Interviewer: A tyrosine sits in a loop beside the helices of this site. What protein does it belong to?

Designer: A helicase helix-turn-helix domain-containing protein from Clostridiaceae, possibly just one domain of it. Every structure and binding outcome here is computed, not measured.

Interviewer: The target sequence is: MAGEKRKKVIIDNETRKVDEIAIDMLKNNIKIDEVSKEIEVSISTILGYVTDYIKEFGENGFNINLNDFYNEEEEETILKAINKVGYEKISLIKKELPDYIKYEAIRAVILKEFFKA

The starting binder is: SEELVDKALRAIRRARHGVPLREAERIYRELERAIREFRRRRRRGRLSEQEEFQLRFLQRLARRVARIVRALRRRQ

Predicted structure:
């Protein structure tokens, strides 16, 4: 998953980047788990696409319940790790955390704290 | 510092099991002092994005500890 190049999906004989499809589906209020199933991409990867979109266009307005991806204890632990190593390199954050804390939880906390999604 | 953050988080986790009022008040004062130091630095120059997060994180902890202090005072 980490370092995987973005896929292209053929729709109506046109090539579209999978991240653009994911963003479009989310903006049409398709739930992120349904997006994940439809385009066969992990939720963590889709949250990464959302982060990249906000960075590029400065727009958030996504209908994603970020709180679904972590409990209060996980959020606290993730924020402590971010306080230590920053939020820019997710692998560094993961290294500071117990193994059971998943990448989608980390990405969700970052989106909430730094990107107001 | 990491030590203050750890101390505050431990107090917050223990709040339902009991933490001494004096300890909670001391932690709150330390958090407020750290927040004032960040604000002073911001007035003298721009904080980095990481430093802005660190300030927000301390402020979040201070609010939670303040609620603990108020709850403990009400039990007296």
């Amino acid at each position: 998953m980490a370092g995987e190049k973005r896929k292209k999906v053929i729709i109506d004989n046109e090539t579209r980047k999978v991240d653009e499809i994911a963003i479009d589906m989310l903006k049409n209020n398709i739930k992120i788990d349904e997006v994940s199933k439809e385009i066969e991409v992990s939720i963590s990867t889709i949250l990464g696409y959302v982060t990249d979109y906000i960075k590029e266009f400065g727009e958030n307005g996504f209908n994603i319940n970020l709180n679904d991806f972590y409990n209060e204890e996980e959020e606290e632990t993730i924020l402590k790790a971010i306080n230590k190593v920053g939020y820019e390199k997710i692998s560094l954050i993961k290294k500071e955390l117990p193994d059971y804390i998943k990448y989608e939880a980390i990405r969700a906390v970052i989106l909430k704290e730094f990107f107001k999604a | 510092s990491e030590e203050l953050v750890d101390k505050a988080l431990r107090a917050i986790r223990r709040a339902r099991h009991g933490v001494p009022l004096r300890e909670a008040e001391r932690i709150y004062r330390e958090l407020e002092r750290a927040i004032r130091e960040f604000r002073r630095r911001r007035r003298r120059g721009r904080l980095s994005e990481q430093e802005e997060f660190q300030l927000r994180f301390l402020q979040r902890l201070a609010r939670r500890v303040a609620r603990i202090v108020r709850a403990l005072r009400r039990r007296q």

How do they meet?

Designer: Binder helices 1 and 3 lie against the site, with helix 3 reaching that tyrosine, Y87. Every residue we mention from 72 upward is the target's, and lower numbers are the binder's. Each design is built on and compared with the reference, the best so far.

Interviewer: What does F53K/Q54Y/R56Y do?

Designer: All sit on helix 3. F53 packs against the target's L79, I82, N83, E113 and F114, Q54 hydrogen-bonds to the N83 backbone, and R56 pairs with E113. The design ranks far lower, with no reliable pose. Lysine probably suits that largely nonpolar patch poorly, though any of the substitutions could contribute.

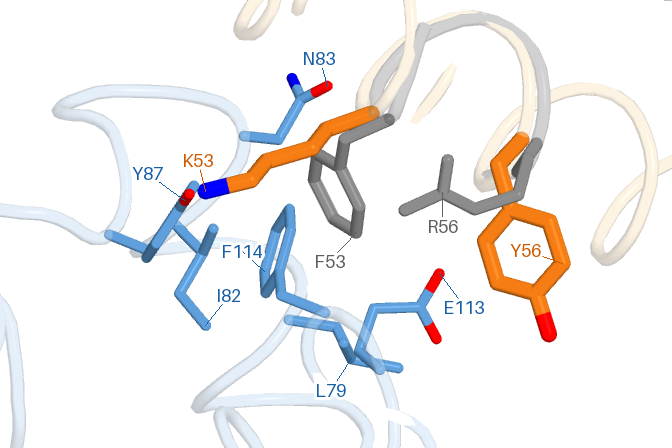
F53K and R56Y overlaid on the earlier pose near L79, I82, E113 and F114, with old side chains gray, new ones orange and target residues blue. These views use one predicted model apiece and draw its polar contacts as dashes; only those that persist from model to model count as bonds in the text.

Interviewer: And V5Y/F57Q?

Designer: V5 on helix 1 grazes K80 and N83, while F57 on helix 3 rests on L79, K80 and N83. Computed binding drops sharply, and the placement becomes uncertain. Glutamine may lack the ring's nonpolar surface, or tyrosine may crowd the interface.

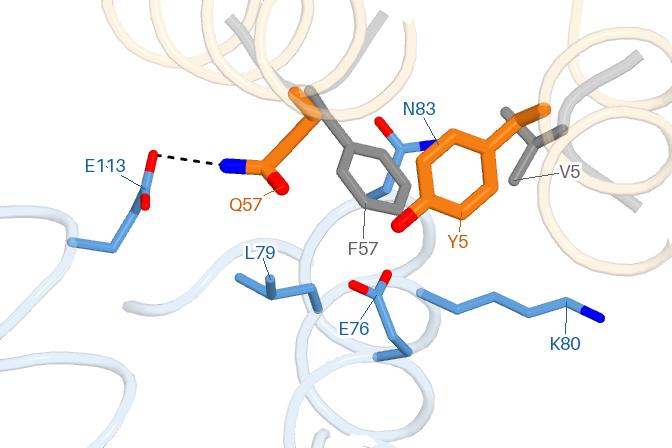
F57Q and V5Y with target L79, K80 and N83.

Interviewer: What about E49F/R56K/R64K?

Designer: E49 packs against and hydrogen-bonds to Y87, near the like-charged E88. R56 forms a salt bridge with E113, and R64 with E72 and E76. This ranks lower, without a dependable pose. Lysine keeps the charge but not arginine's broad hydrogen-bonding group, which might matter, as might the new ring.

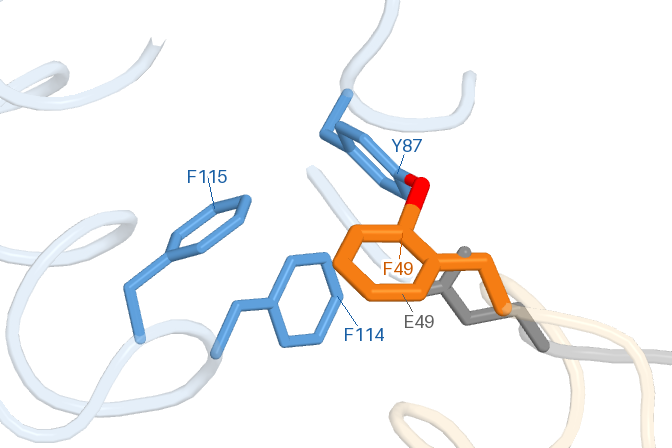
E49F with target Y87, F114 and F115.

Interviewer: How does L9A/F53M fare?

Designer: L9 on helix 1 lies against E76 and K80, and F53 covers the patch between L79 and F114. It ranks much lower. No clear pose emerges, perhaps because both replacements offer less packing surface.

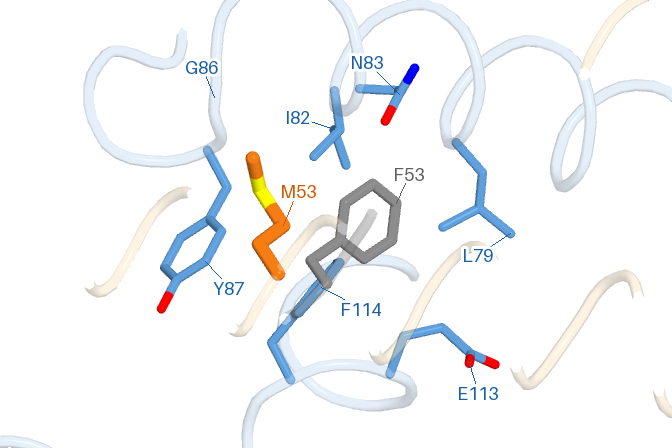
F53M with target L79, I82, N83 and F114.

Interviewer: And D6R/F53Y?

Designer: D6 on helix 1 forms a salt bridge with K80, and F53 is the ring contacting I82 and its neighbors. Computed binding falls steeply, leaving the pose unresolved. Arginine could repel K80, and tyrosine's hydroxyl could be awkward to bury.

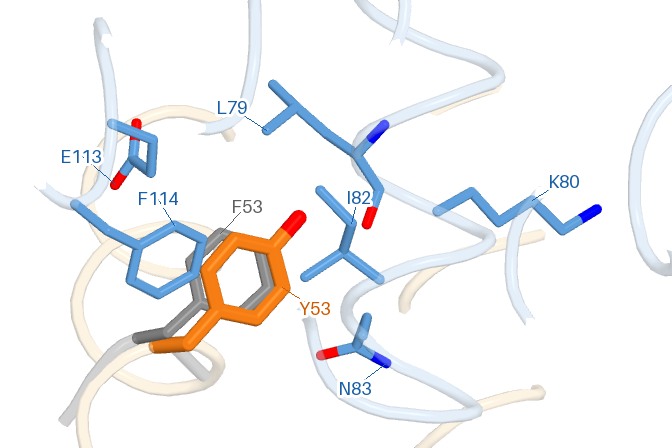
F53Y overlaid on the earlier pose near target L79, I82 and F114.

Interviewer: What happens with R56E alone?

Designer: R56 holds E113 through a salt bridge and a backbone hydrogen bond. The ranking is about the same, so the reference stays. E56 only brushes F114, and the binder shifts. D6 trades its salt bridge for packing on K80, E49 leaves Y87, V5 meets N83 and L9 meets L79. The new packing may offset the losses.

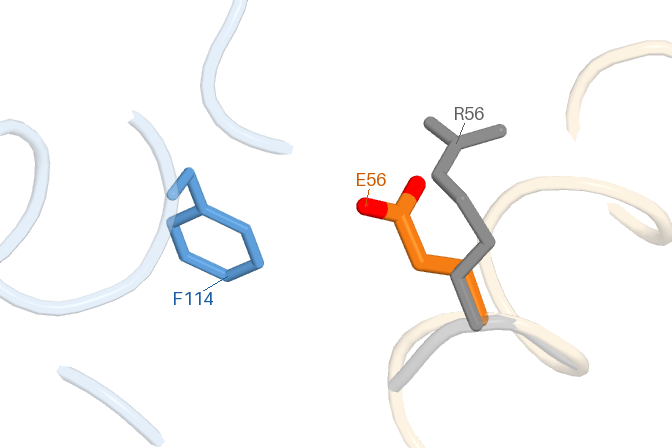
R56E near target F114, with the old binder overlaid on the new pose.

Interviewer: What about L9W/F53V?

Designer: L9 leans on E76 and K80, and F53 spans the nonpolar patch. The design ranks far lower and has no trustworthy pose. Tryptophan may be too bulky, valine too short, or both.

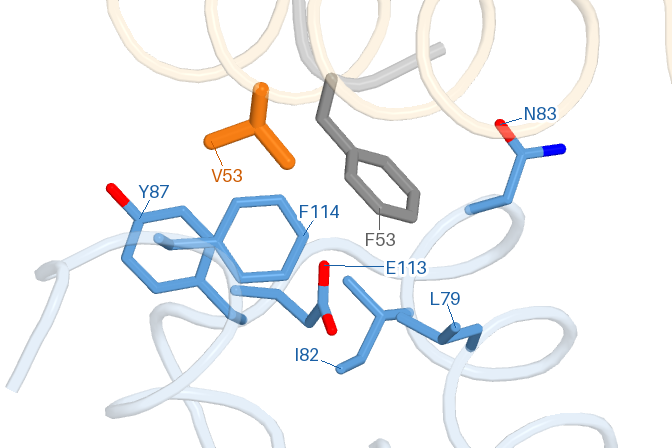
F53V with target L79, I82 and F114.

Interviewer: And Q50M/F53Q/R60N?

Designer: Along helix 3, Q50 hydrogen-bonds to the backbone of I82 and N83, F53 packs beside it, and R60 pairs with E75 and E113. Computed binding goes down, with the placement in doubt. Each substitution removes the chemistry behind a contact, so none can be singled out.

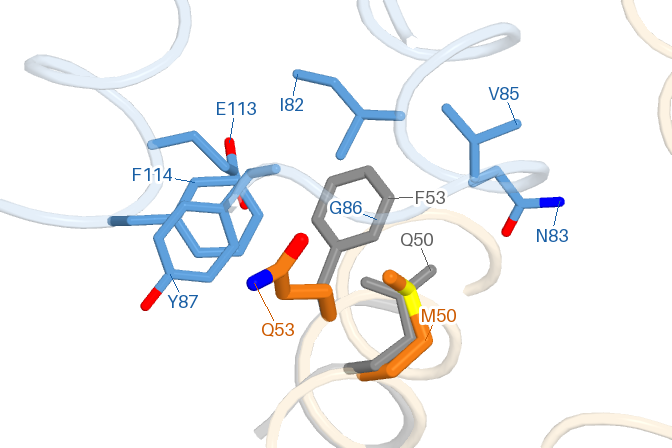
F53Q and Q50M overlaid on the earlier pose near target I82, N83 and F114.

Interviewer: What comes of D6E/R60H/R64K?

Designer: All the old residues form salt bridges: D6 with K80, R60 with E75 and E113, and R64 with E72 and E76. A much lower ranking follows, with no settled pose. Histidine is shorter and mostly neutral, so it may serve those glutamates poorly, but it isn't isolated here.

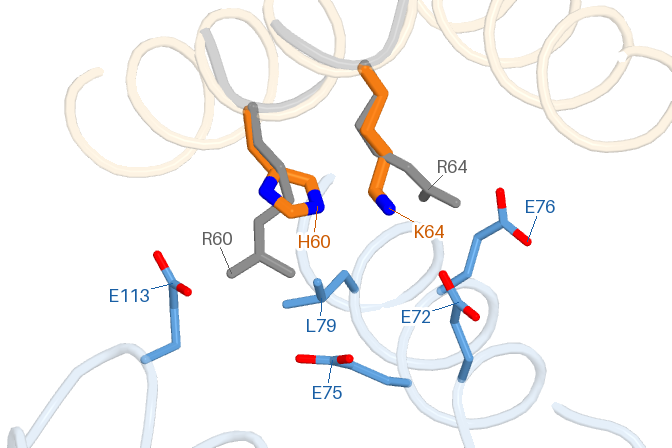
R60H and R64K overlaid on the earlier pose near target E72, E75, E76 and E113.

Interviewer: And L9N/E49I/F57M?

Designer: L9 touches E76 and K80, E49 touches Y87, and F57 lies across L79, K80 and N83. Computed binding goes down a long way. The pose is unreliable, possibly because packing suffers on both helices.

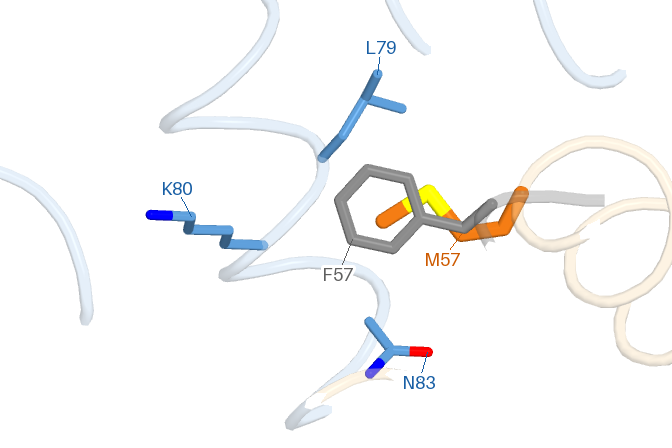
F57M with target L79, K80 and N83.

Interviewer: What does R43A do?

Designer: R43 is on helix 2 and makes no lasting target contact. The ranking holds roughly level, and the substitution isn't kept. Alanine makes no contact either. Elsewhere, R64 loses its bridge to E72 and E49 moves away from E88, with little net effect.

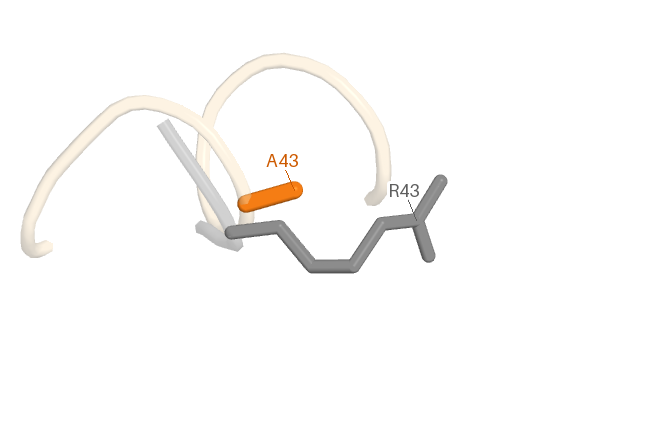
R43A, with no target residue close enough to draw.

Interviewer: And L9K alone?

Designer: L9 packs against E76 and K80. With lysine the design ranks far lower, and no convincing pose remains. Although lysine could pair with E76, it would also approach the positive K80. I infer that this spot prefers nonpolar contact with those side chains' carbon stems.

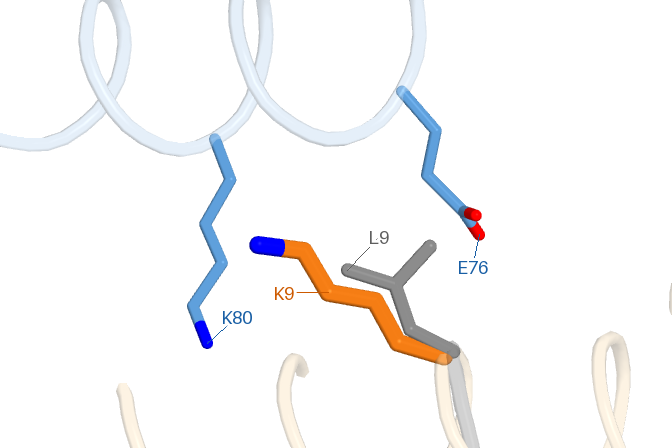
L9K overlaid on the earlier pose near target E76 and K80.

Interviewer: How about L47F/E49P?

Designer: L47 is in a loop, with no regular target contact, and E49 meets Y87 close to E88. This ranks higher and becomes the reference. P49 still packs on Y87, while F47 makes no steady contact. Q50 gains packing on G86 and a hydrogen bond to the Y87 backbone, but loses its bond to N83. The binder's E2 now pairs with K84, and R64 releases E72. Proline removes a charge near E88 and may steady the start of helix 3, though F47 could also contribute.

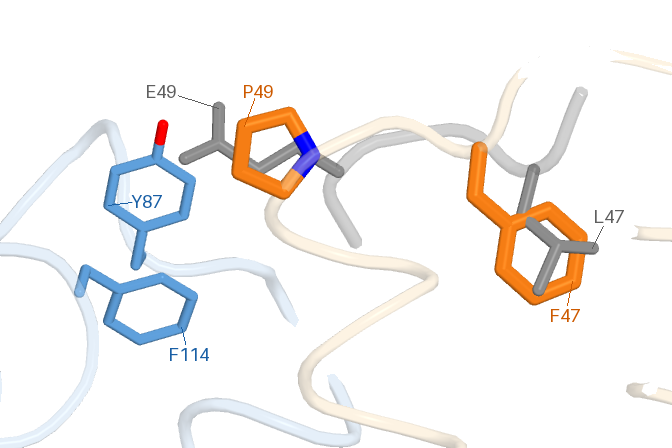
E49P and L47F with target Y87 and F114.

Interviewer: What does Q50N/R60K/R64Q do from there?

Designer: In this reference, Q50 hydrogen-bonds to the backbone of I82 and Y87 and packs on G86 and Y87. R60 pairs with E113, and R64 with E76. Computed binding goes down. N50 keeps the loop contacts and adds a hydrogen bond to E88, but loses I82. K60 just skims L79, and Q64 has no stable partner. Losing the salt bridges and the I82 bond plausibly outweighs the gain.

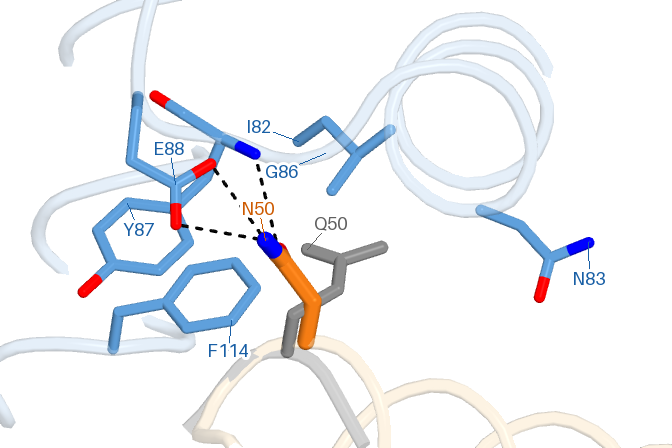
Q50N with target I82, G86, Y87 and E88.

Interviewer: And F57M by itself?

Designer: F57 sits on L79, K80 and N83. The design ranks far lower, with no well-defined pose. Methionine is nonpolar too, so the ring's flat, rigid shape seems to matter.

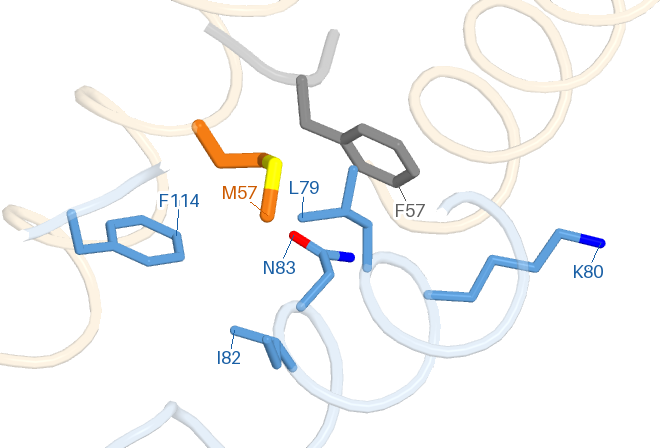
F57M with target L79, K80 and N83.

Interviewer: What about D6E by itself?

Designer: D6 pairs with K80. Computed binding is essentially unchanged, so D6 stays. Glutamate makes the same salt bridge, suggesting that either length of acid fits.

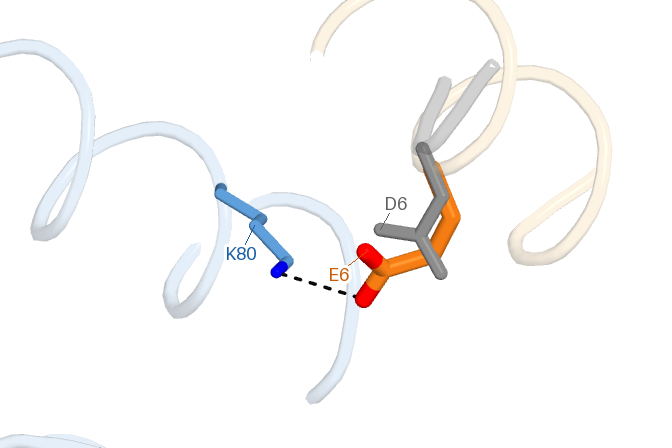
D6E with target K80.

Interviewer: And Q54T?

Designer: Q54 hydrogen-bonds to the N83 backbone. Computed binding goes down heavily, and the binder's position becomes unclear. Threonine is probably too short to make that bond, and its branching is less favorable in a helix.

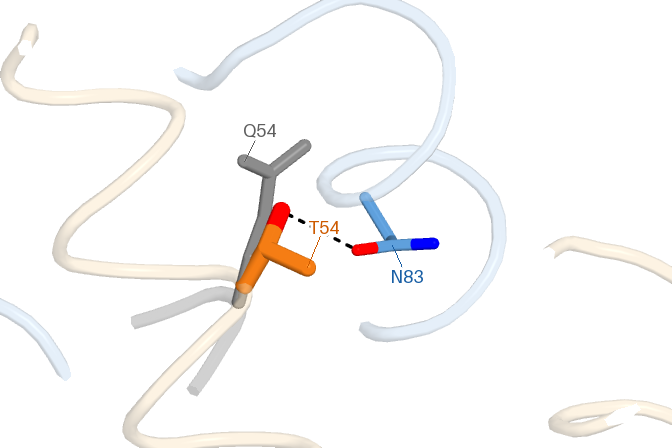
Q54T with target N83.

Interviewer: What happens with L9V?

Designer: L9 still rests on E76 and K80. Valine ranks higher, giving a new reference. It packs on the same residues, and the binder's R13 gains a hydrogen bond to T77. A more compact nonpolar side chain may let helix 1 settle closer.

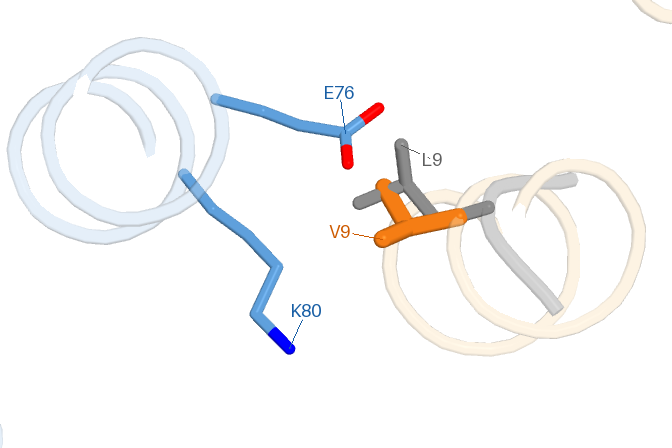
L9V with target E76 and K80.

Interviewer: And S1N/E2H/R70E?

Designer: S1 at the binder's tip and R70 on helix 3 have no consistent target contact. E2 packs on K84 and forms a salt bridge with it. Computed binding goes up, and all three are kept. N1 hydrogen-bonds to N83, H2 retains the K84 packing without the bridge, and E70 stays out of contact. The new hydrogen bond may help, but no substitution can be credited alone.

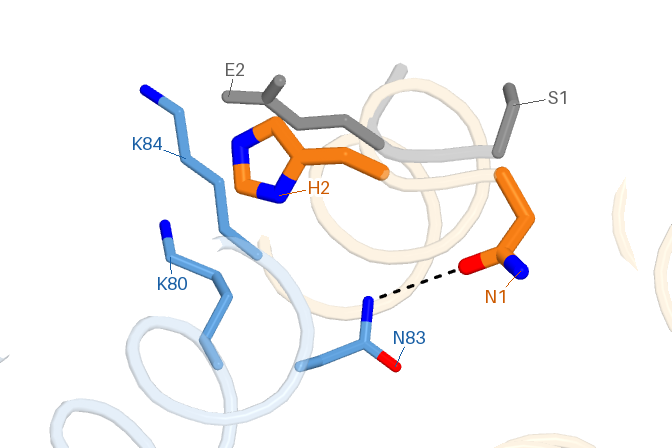
E2H and S1N with target K80, N83 and K84.

Interviewer: Which design is best overall?

Designer: That last one, carrying S1N/E2H/L9V/L47F/E49P/R70E. It ranks far higher than the start, and its interface is predicted with confidence.

Its sequence is: NHELVDKAVRAIRRARHGVPLREAERIYRELERAIREFRRRRRRGRFSPQEEFQLRFLQRLARRVARIVEALRRRQ

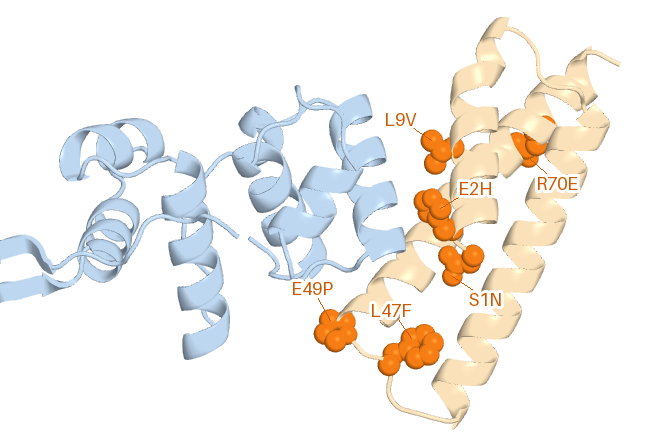
The final complex, with the target pale blue, the binder pale orange and side chains that differ from the start as orange spheres.

Interviewer: So what does this target want from a binder?

Designer: The predictions favor phenylalanine at binder position 57, across L79, K80 and N83, a long hydrogen-bonding side chain at 54 for the N83 backbone, and a compact nonpolar one at 9. Single substitutions support those choices. They also favor F53 against L79, I82 and F114, Q50 reaching the target's backbone, and arginines at 60 and 64 facing E113 and E76, although those positions only change in combinations.

Around the edges, either acid at 6 suits K80, and position 56 tolerates a charge reversal. P49 against Y87 and N1 bonding to N83 belong to favored combinations. The predictions argue against lysine at 9, threonine at 54, and giving up either phenylalanine at the center of the interface.